# Mutations in a nanobody designed against a Moraxella single-stranded DNA-binding protein

The target is single-stranded DNA-binding protein from Moraxella.

Target sequence: MKMLVESINRVKRSGKSKNGNDYTIDVTEVVVKVPYDNADGFGSKFITYPYGKSDNFEKLQTLRGKLPIELDIELGSELNQYSQPVTVVNDIKLPTVKTA

Starting nanobody, numbered sequentially along the chain: QVKLEESGGGLVQAGGSLRLSCAASERLDIDYRVAWFRQAPGAEREFVAVIELFVNLTYYADSVKGRFTISRDNAKVTVYLQMNNLKREDTAVYFCAVIDLSDASAYFKPFDYWGQGTQVTVSS

Predicted starting complex, target first:
């Protein structure tokens, strides 16, 4: 689907859950800008979708300097380590680069 | 902090239908993900259905796909689970849960807020 991509982030860090368990975050984040208008607010919000691990950031380096841009993104659903659904980016259709 | 309350559970014959409701204490914005889970006696809690409010995307567990439909009332703070063609294996306590997508760590953490659950019993 077409989504307005605002930013791409590489994240690799360790931390603790609310229960104190250690965890590691290793992800490429795709941040999309969405309009909203309701009784309690209006304007835009940002939603973050994971796109594989942090090494996927390299696949998106050609977008540097070109954001925000509308991209064709394939979303899917995966179960995380808690067996709970997470919406993920399965694929991103990057603009074709051609030489004249 | 969001508080959730499920309703609409009960006893139904196999092949029948039920509609579950999940009432939220506040409006669920487009940056929330809402899901239904279920837990049968002696089993682990399992995912049933999820809705992404931004793009109205829905995903279902294979066991319920084509029979269950998740939806929401945009003017209200309610999410629904329409359950059709119910089977004995659908007997469980059904929970609704929400997670805020504005946090970059959302996909590595469990859902933030959970309801108390509503019992669904399918008899043959």

Binding has not been measured, and every structure and outcome described here is a computational prediction.

## 1. E52W

Should the binder carry E52W, its predicted affinity for the target falls sharply. In the starting design, E52 of CDR2 hydrogen-bonds to target Y49 and T87, whereas the mutant cannot be placed on the target with confidence. Tryptophan is much bulkier and cannot accept hydrogen bonds as a carboxylate does, so it probably suits these two hydroxyl groups poorly. The starting design remains the running best.

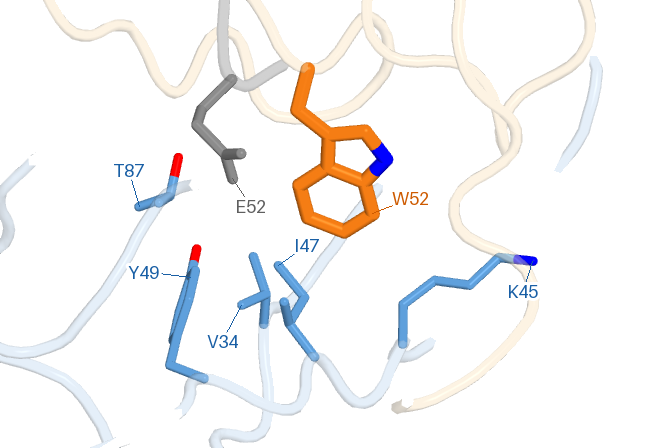
E52W is shown near target Y49 and T87, with the old side chain gray, the new one orange and target residues blue. In every panel, a dashed line is a polar contact in that particular model; the discussion ignores those that don't recur across predictions.

## 2. L101T and D112S

When L101T and D112S are introduced into CDR3 of the running best, predicted binding is essentially unchanged. Binder L101 rests against target I47, while the smaller, more polar threonine only grazes I47 and T48. Position 112 makes no lasting contact as either residue. Close packing by the leucine therefore seems dispensable here. Neither mutation is kept.

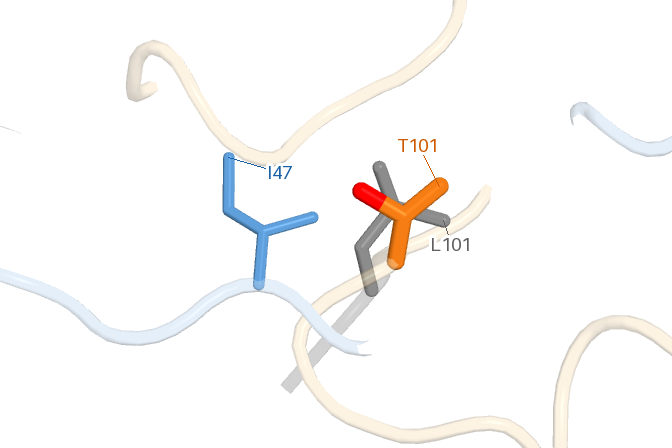
L101T is shown beside target I47.

## 3. R33Y and L57A

Following R33Y in CDR1 and L57A in CDR2, modelled binding is reduced. Binder R33 originally lies against target V86, and L57 against target L75, but the mutant has no reliable bound arrangement. A rigid ring at 33 may fit badly, or alanine at 57 may remove needed hydrophobic contact. The two effects cannot be separated, and both mutations are discarded.

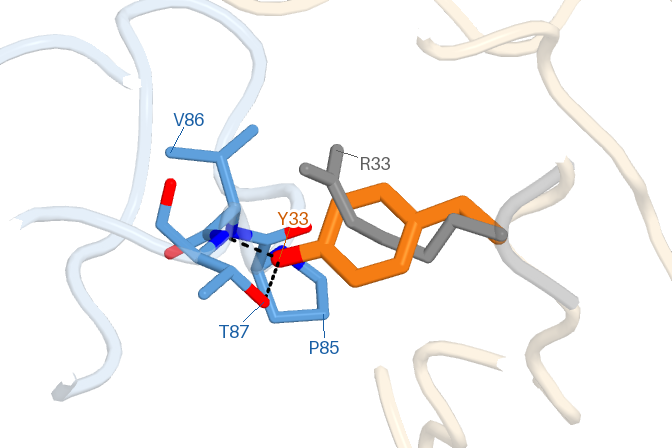
R33Y is shown with target P85, V86 and T87.

## 4. D29E and I30V

For D29E with I30V, both in CDR1, the predicted verdict is neutral. The longer glutamate retains the hydrogen bond to target N38 but gives up the aspartate's salt bridge and packing with K45. Binder I30 sits against target V34, Y36 and K45, whereas valine only brushes V34, P35, Y36 and I47. Binder D31 gains contact with I47, which may partly compensate. The running best is unchanged.

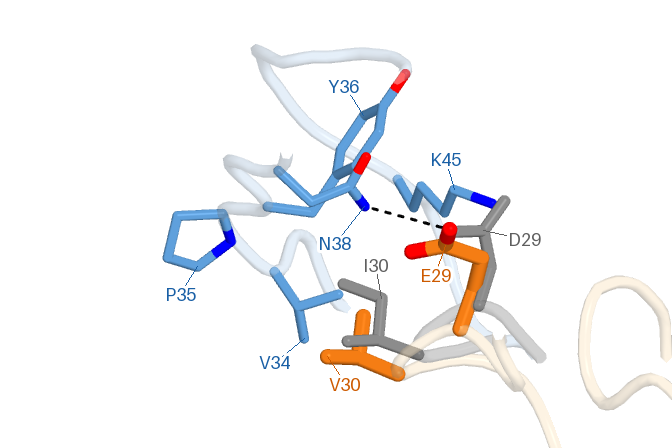
D29E and I30V are shown with target V34, P35, Y36, N38 and K45.

## 5. A35G

With A35G, computed affinity declines from the running best. The alanine, in CDR1, makes only slight contact with target P85, and glycine makes no persistent contact. Binder F47 also loses its packing against target L79, and F111 against P85. The methyl group may support these aromatic side chains, or glycine may loosen the local backbone. Alanine stays.

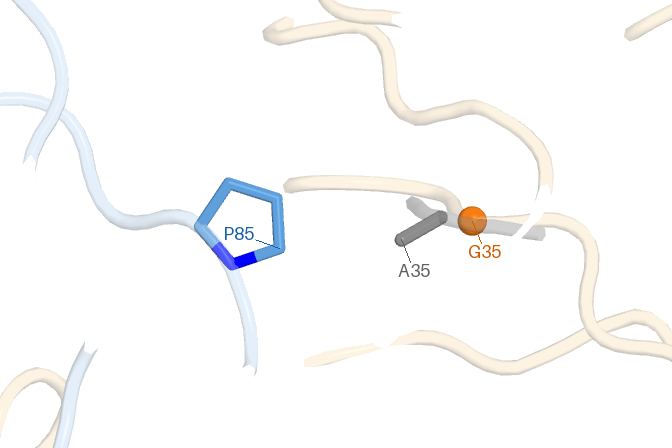
A35G is shown beside target P85.

## 6. R33S

In a word, the prediction for R33S is neutral. Serine is too short to maintain the arginine's contact with target V86, and the hydrogen bond between binder D29 and target N38 also disappears. Neither the length nor the positive charge of R33 appears essential, but the mutant offers no advantage and is set aside.

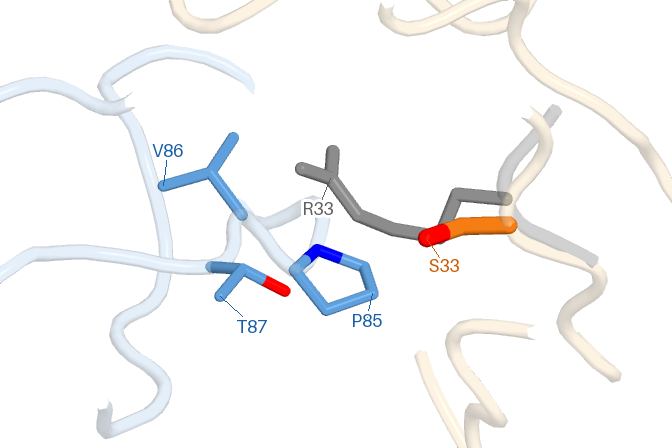
R33S is shown with target P85, V86 and T87.

## 7. F54V

Should the binder carry F54V, its affinity is expected to hold steady. F54 of CDR2 covers a hydrophobic patch formed by target M3, V34 and I47, and valine still reaches the last two. Binder R27 also loses contact with target N38, and I30 with V34. The patch apparently does not demand an aromatic ring. The running best retains F54.

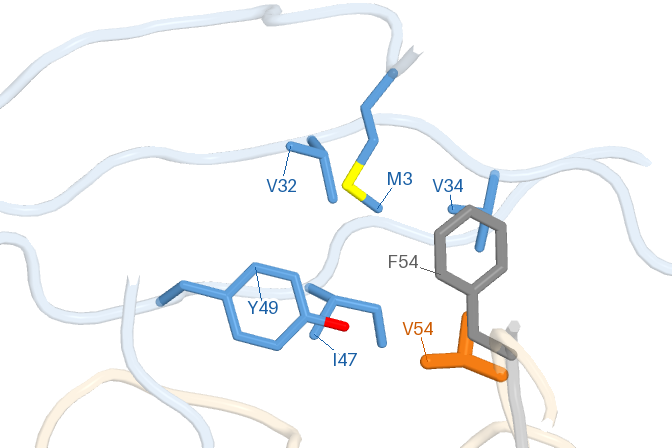
F54V is shown among target M3, V32, V34, I47 and Y49.

## 8. A104I

When A104I is introduced, predicted binding improves. Alanine at this CDR3 position scarcely reaches target E29 and T48, whereas isoleucine fits against V27, E29, T48 and P50. The larger, branched side chain probably buries a stretch of strand surface that alanine leaves uncovered.

Nearby, a backbone hydrogen bond to target N80 passes from binder K109 to Y107, and K109 gains contacts with target Y23 and Q84. The gain comes despite the loss of hydrogen bonds from binder D29 to N38 and from E52 to T87. This mutant becomes the running best.

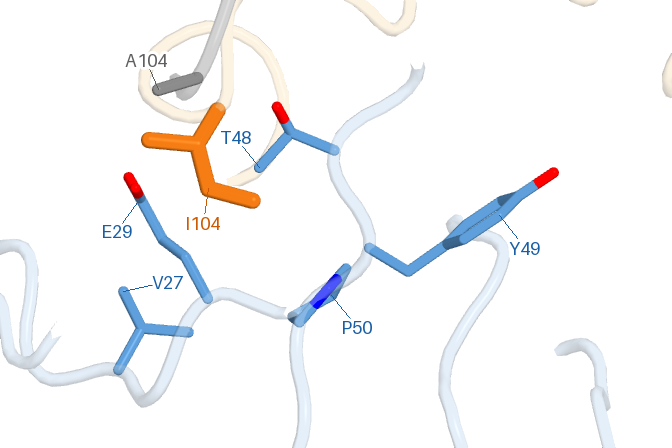
A104I is shown with target V27, E29, T48, Y49 and P50.

## 9. L57V

Following L57V, modelled binding is greatly reduced. In the running best, binder L57 lies against target L75 and G76, but valine holds no stable contact. Binder E52 regains its hydrogen bond to T87 while losing its hold on Y49, and F47 comes away from L79. Valine is shorter and branches closer to the backbone, so reach and shape seem to matter more than hydrophobicity alone. Leucine is retained.

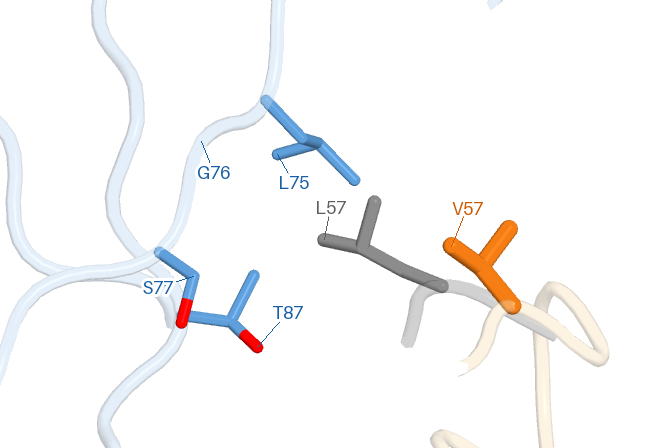
L57V is shown with target L75, G76, S77 and T87.

## 10. L57W and Y59S

For L57W with Y59S, both in CDR2, the predicted verdict is a large loss. Tryptophan extends the leucine's contacts from target L75 and G76 to M1, S77 and T87. Serine, however, only skims S77, where the tyrosine covers S77, E78 and L79. Farther away, binder L101 loses its backbone hydrogen bond with T48, I30 leaves V34, and F108 leaves V27.

The bulky indole may displace the binder, or the missing tyrosine may be responsible. More contacts at one position evidently do not guarantee a better interface, and both mutations are dropped.

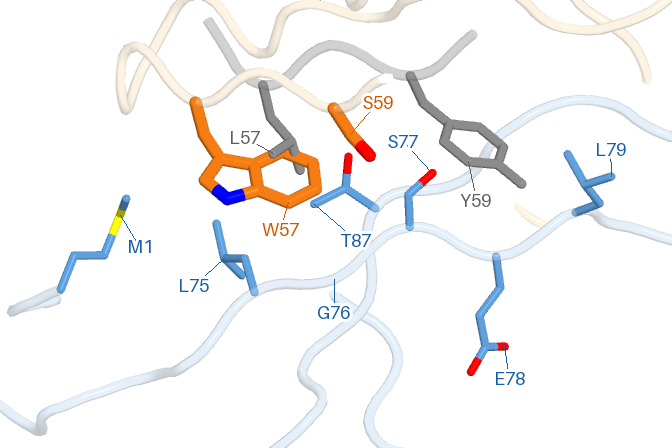
L57W and Y59S are shown with target M1, L75, G76, S77, E78, L79 and T87.

## 11. I30V and F111Y

With I30V and F111Y, computed affinity improves over the running best. Valine keeps contact with target V34 but not Y36. In CDR3, tyrosine lies against target Q84 as phenylalanine does, though without its backbone hydrogen bond. Elsewhere, binder D29 recovers its hydrogen bond to N38, and E52 bonds to T87, including its backbone. The D29 salt bridge to K45 is lost, as is framework packing from F37 to P85 and F47 to L79.

The local contacts do not explain the gain, and neither mutation is tested alone. Both are carried forward.

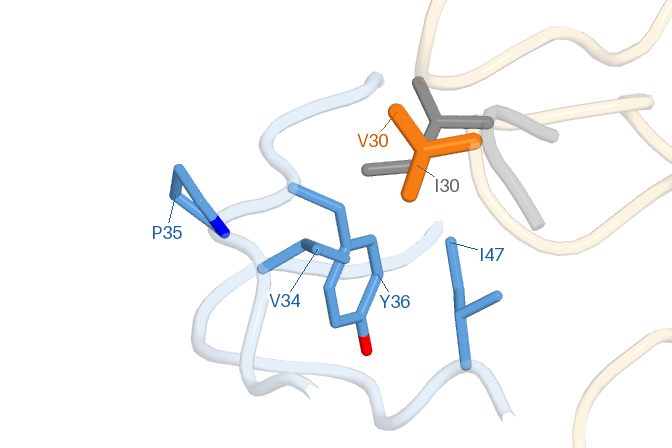
I30V is shown with target V34, P35, Y36 and I47.

## 12. F54A and I99M

In a word, the prediction for F54A with I99M is worse. Binder F54 touches target V34 and I47, but alanine reaches only V34. Position 99, in CDR3, has no consistent target contact as either residue. Binder E52 loses its bond to the T87 backbone, and Y59 loses P85 and its hydrogen bond to T87. New contacts from binder V30 to Y36 and K45, and from F37 to P85, apparently fail to compensate. The pair is not adopted.

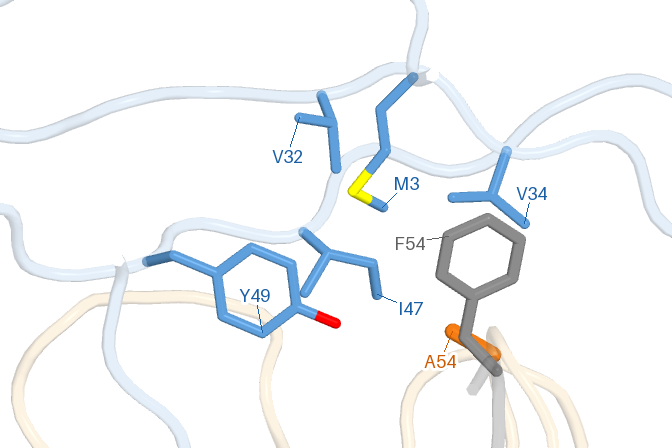
F54A is shown with target M3, V32, V34, I47 and Y49.

## 13. F54A and A106R

Should the binder carry F54A with A106R, its predicted affinity falls. A54 again touches target V34 but not I47, and CDR3 position 106 has no sustained contact before or after mutation. The same E52 and Y59 interactions disappear, although binder R33 gains a hydrogen bond to T87. The shared pattern suggests that F54A unsettles CDR2 in this background, though the mutation is not isolated. The running best stands.

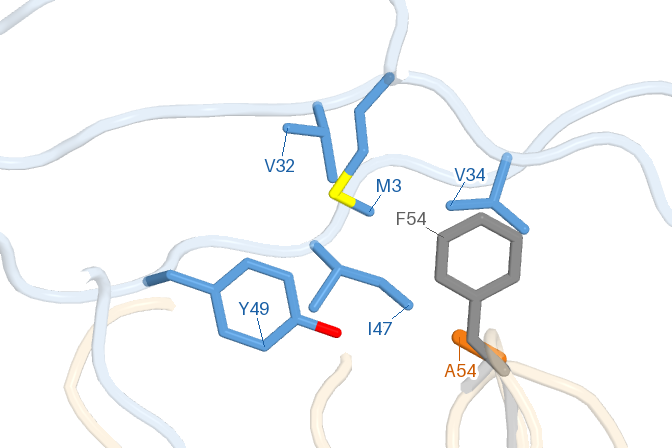
F54A is shown alongside target M3, V32, V34, I47 and Y49.

## 14. R33S and E52D

When R33S and E52D are introduced together, predicted binding improves. Serine gives up the arginine's contact with target V86 and only brushes T87. Binder E52 bonds to T87 and its backbone, whereas the shorter aspartate bridges Y49 and T87. Framework residues F37 and F47 regain P85 and L79, respectively, and V30 meets I47. Binder Y59 loses P85 and T87, and L101 its backbone bond to T48.

Two smaller side chains may let the binder settle more favorably while preserving a carboxylate between the hydroxyls. R33S alone is neutral in an earlier background, which hints at E52D or the combination as the cause. Both enter the running best.

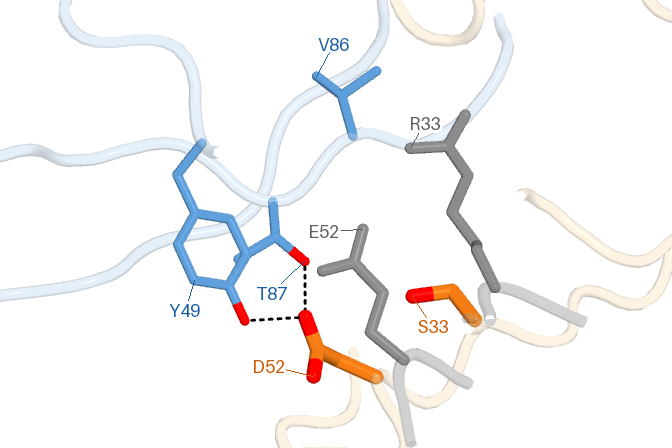
R33S and E52D are shown with target Y49, V86 and T87.

## 15. F54A and I99M

Following F54A and I99M, now on a binder carrying S33 and D52, modelled binding is enhanced. F54 here contacts target M3, V34, I47 and Y49, of which alanine keeps only I47. Unlike I99, however, the long, flexible M99 reaches target V86. Binder D52 gains packing against Y49, and V30 trades I47 for Y36 and K45, while L57 loses G76 and Y59 loses L79.

The same pair is unfavorable in mutant 12, so its effect depends on the residues at 33 and 52. Plausibly, methionine uses space beside V86 vacated by R33, and removing the ring lets D52 approach Y49. Both mutations are kept.

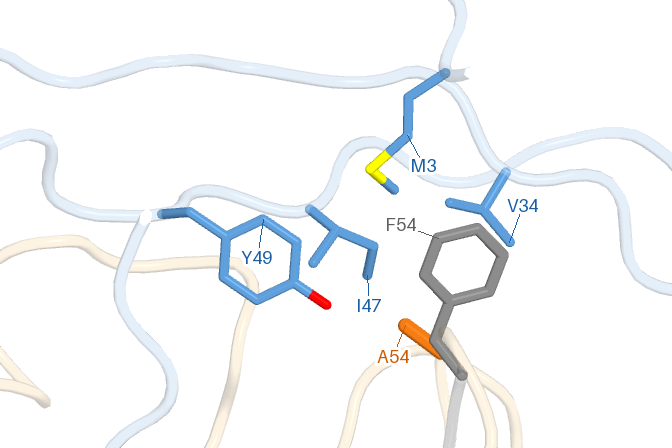
F54A is shown with target M3, V34, I47 and Y49.

## 16. S105Y and K109R

For S105Y with K109R, both in CDR3, the predicted verdict is neutral. Serine lightly touches target R13, Y23 and I25, while tyrosine lies firmly against V11, R13 and I25. Arginine preserves the lysine's backbone hydrogen bond to N80 but loses its contact with S17. These changes may cancel, or both may matter little. Neither is retained.

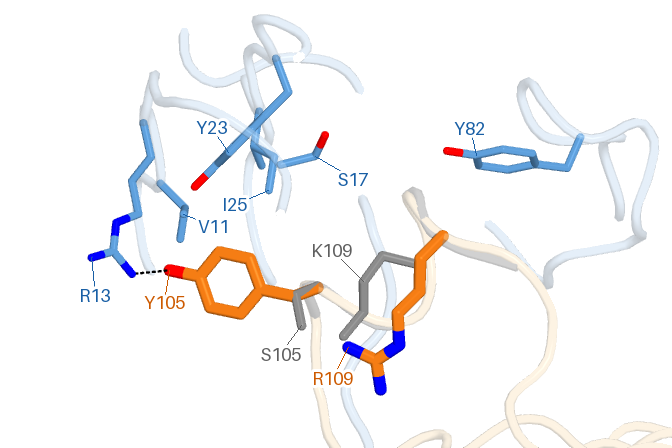
S105Y and K109R are shown with target V11, R13, S17, Y23, I25 and Y82.

## The final design and what the target favors

The best design overall is mutant 15, which carries I30V, R33S, E52D, F54A, I99M, A104I and F111Y. Its modelled interface is confident, and it is predicted to bind far better than the starting design.

Final sequence: QVKLEESGGGLVQAGGSLRLSCAASERLDVDYSVAWFRQAPGAEREFVAVIDLAVNLTYYADSVKGRFTISRDNAKVTVYLQMNNLKREDTAVYFCAVMDLSDISAYFKPYDYWGQGTQVTVSS

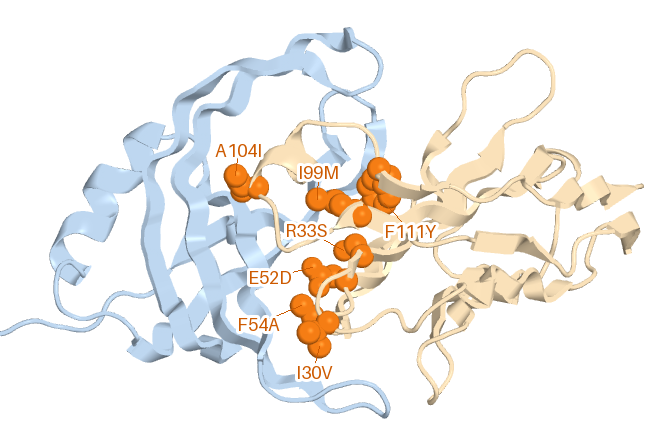
The final complex is shown with the target pale blue, the binder pale orange and side chains that differ from the start as orange spheres.

The predictions favor a binder that covers the target's strands with well-fitted hydrophobic side chains. The clearest single gain is isoleucine at binder position 104, against target V27, E29, T48 and P50. Beside it, binder Y107 and F108 cover the surface from I25 to V86. Aromatic residues at binder 37, 47 and 111 surround target L79, Q84 and P85, while L57 and Y59 lie along target L75 to S77.

Among polar contacts, the predictions favor a carboxylate at binder 52 between target Y49 and T87, ideally aspartate paired with serine at 33. Only in that setting does alanine at 54 with methionine at 99 prove beneficial. In CDR1, the final model pairs binder D31 with target K45, R27 with D40, and D29 with N38, while V30 supplies nonpolar contact with V34 and Y36.

The changes to avoid, by prediction, are tryptophan at 52, glycine at 35 and valine at 57, along with the pairs R33Y with L57A and L57W with Y59S. A side chain's fit with its binder neighbors appears to matter more than the number of target residues it touches.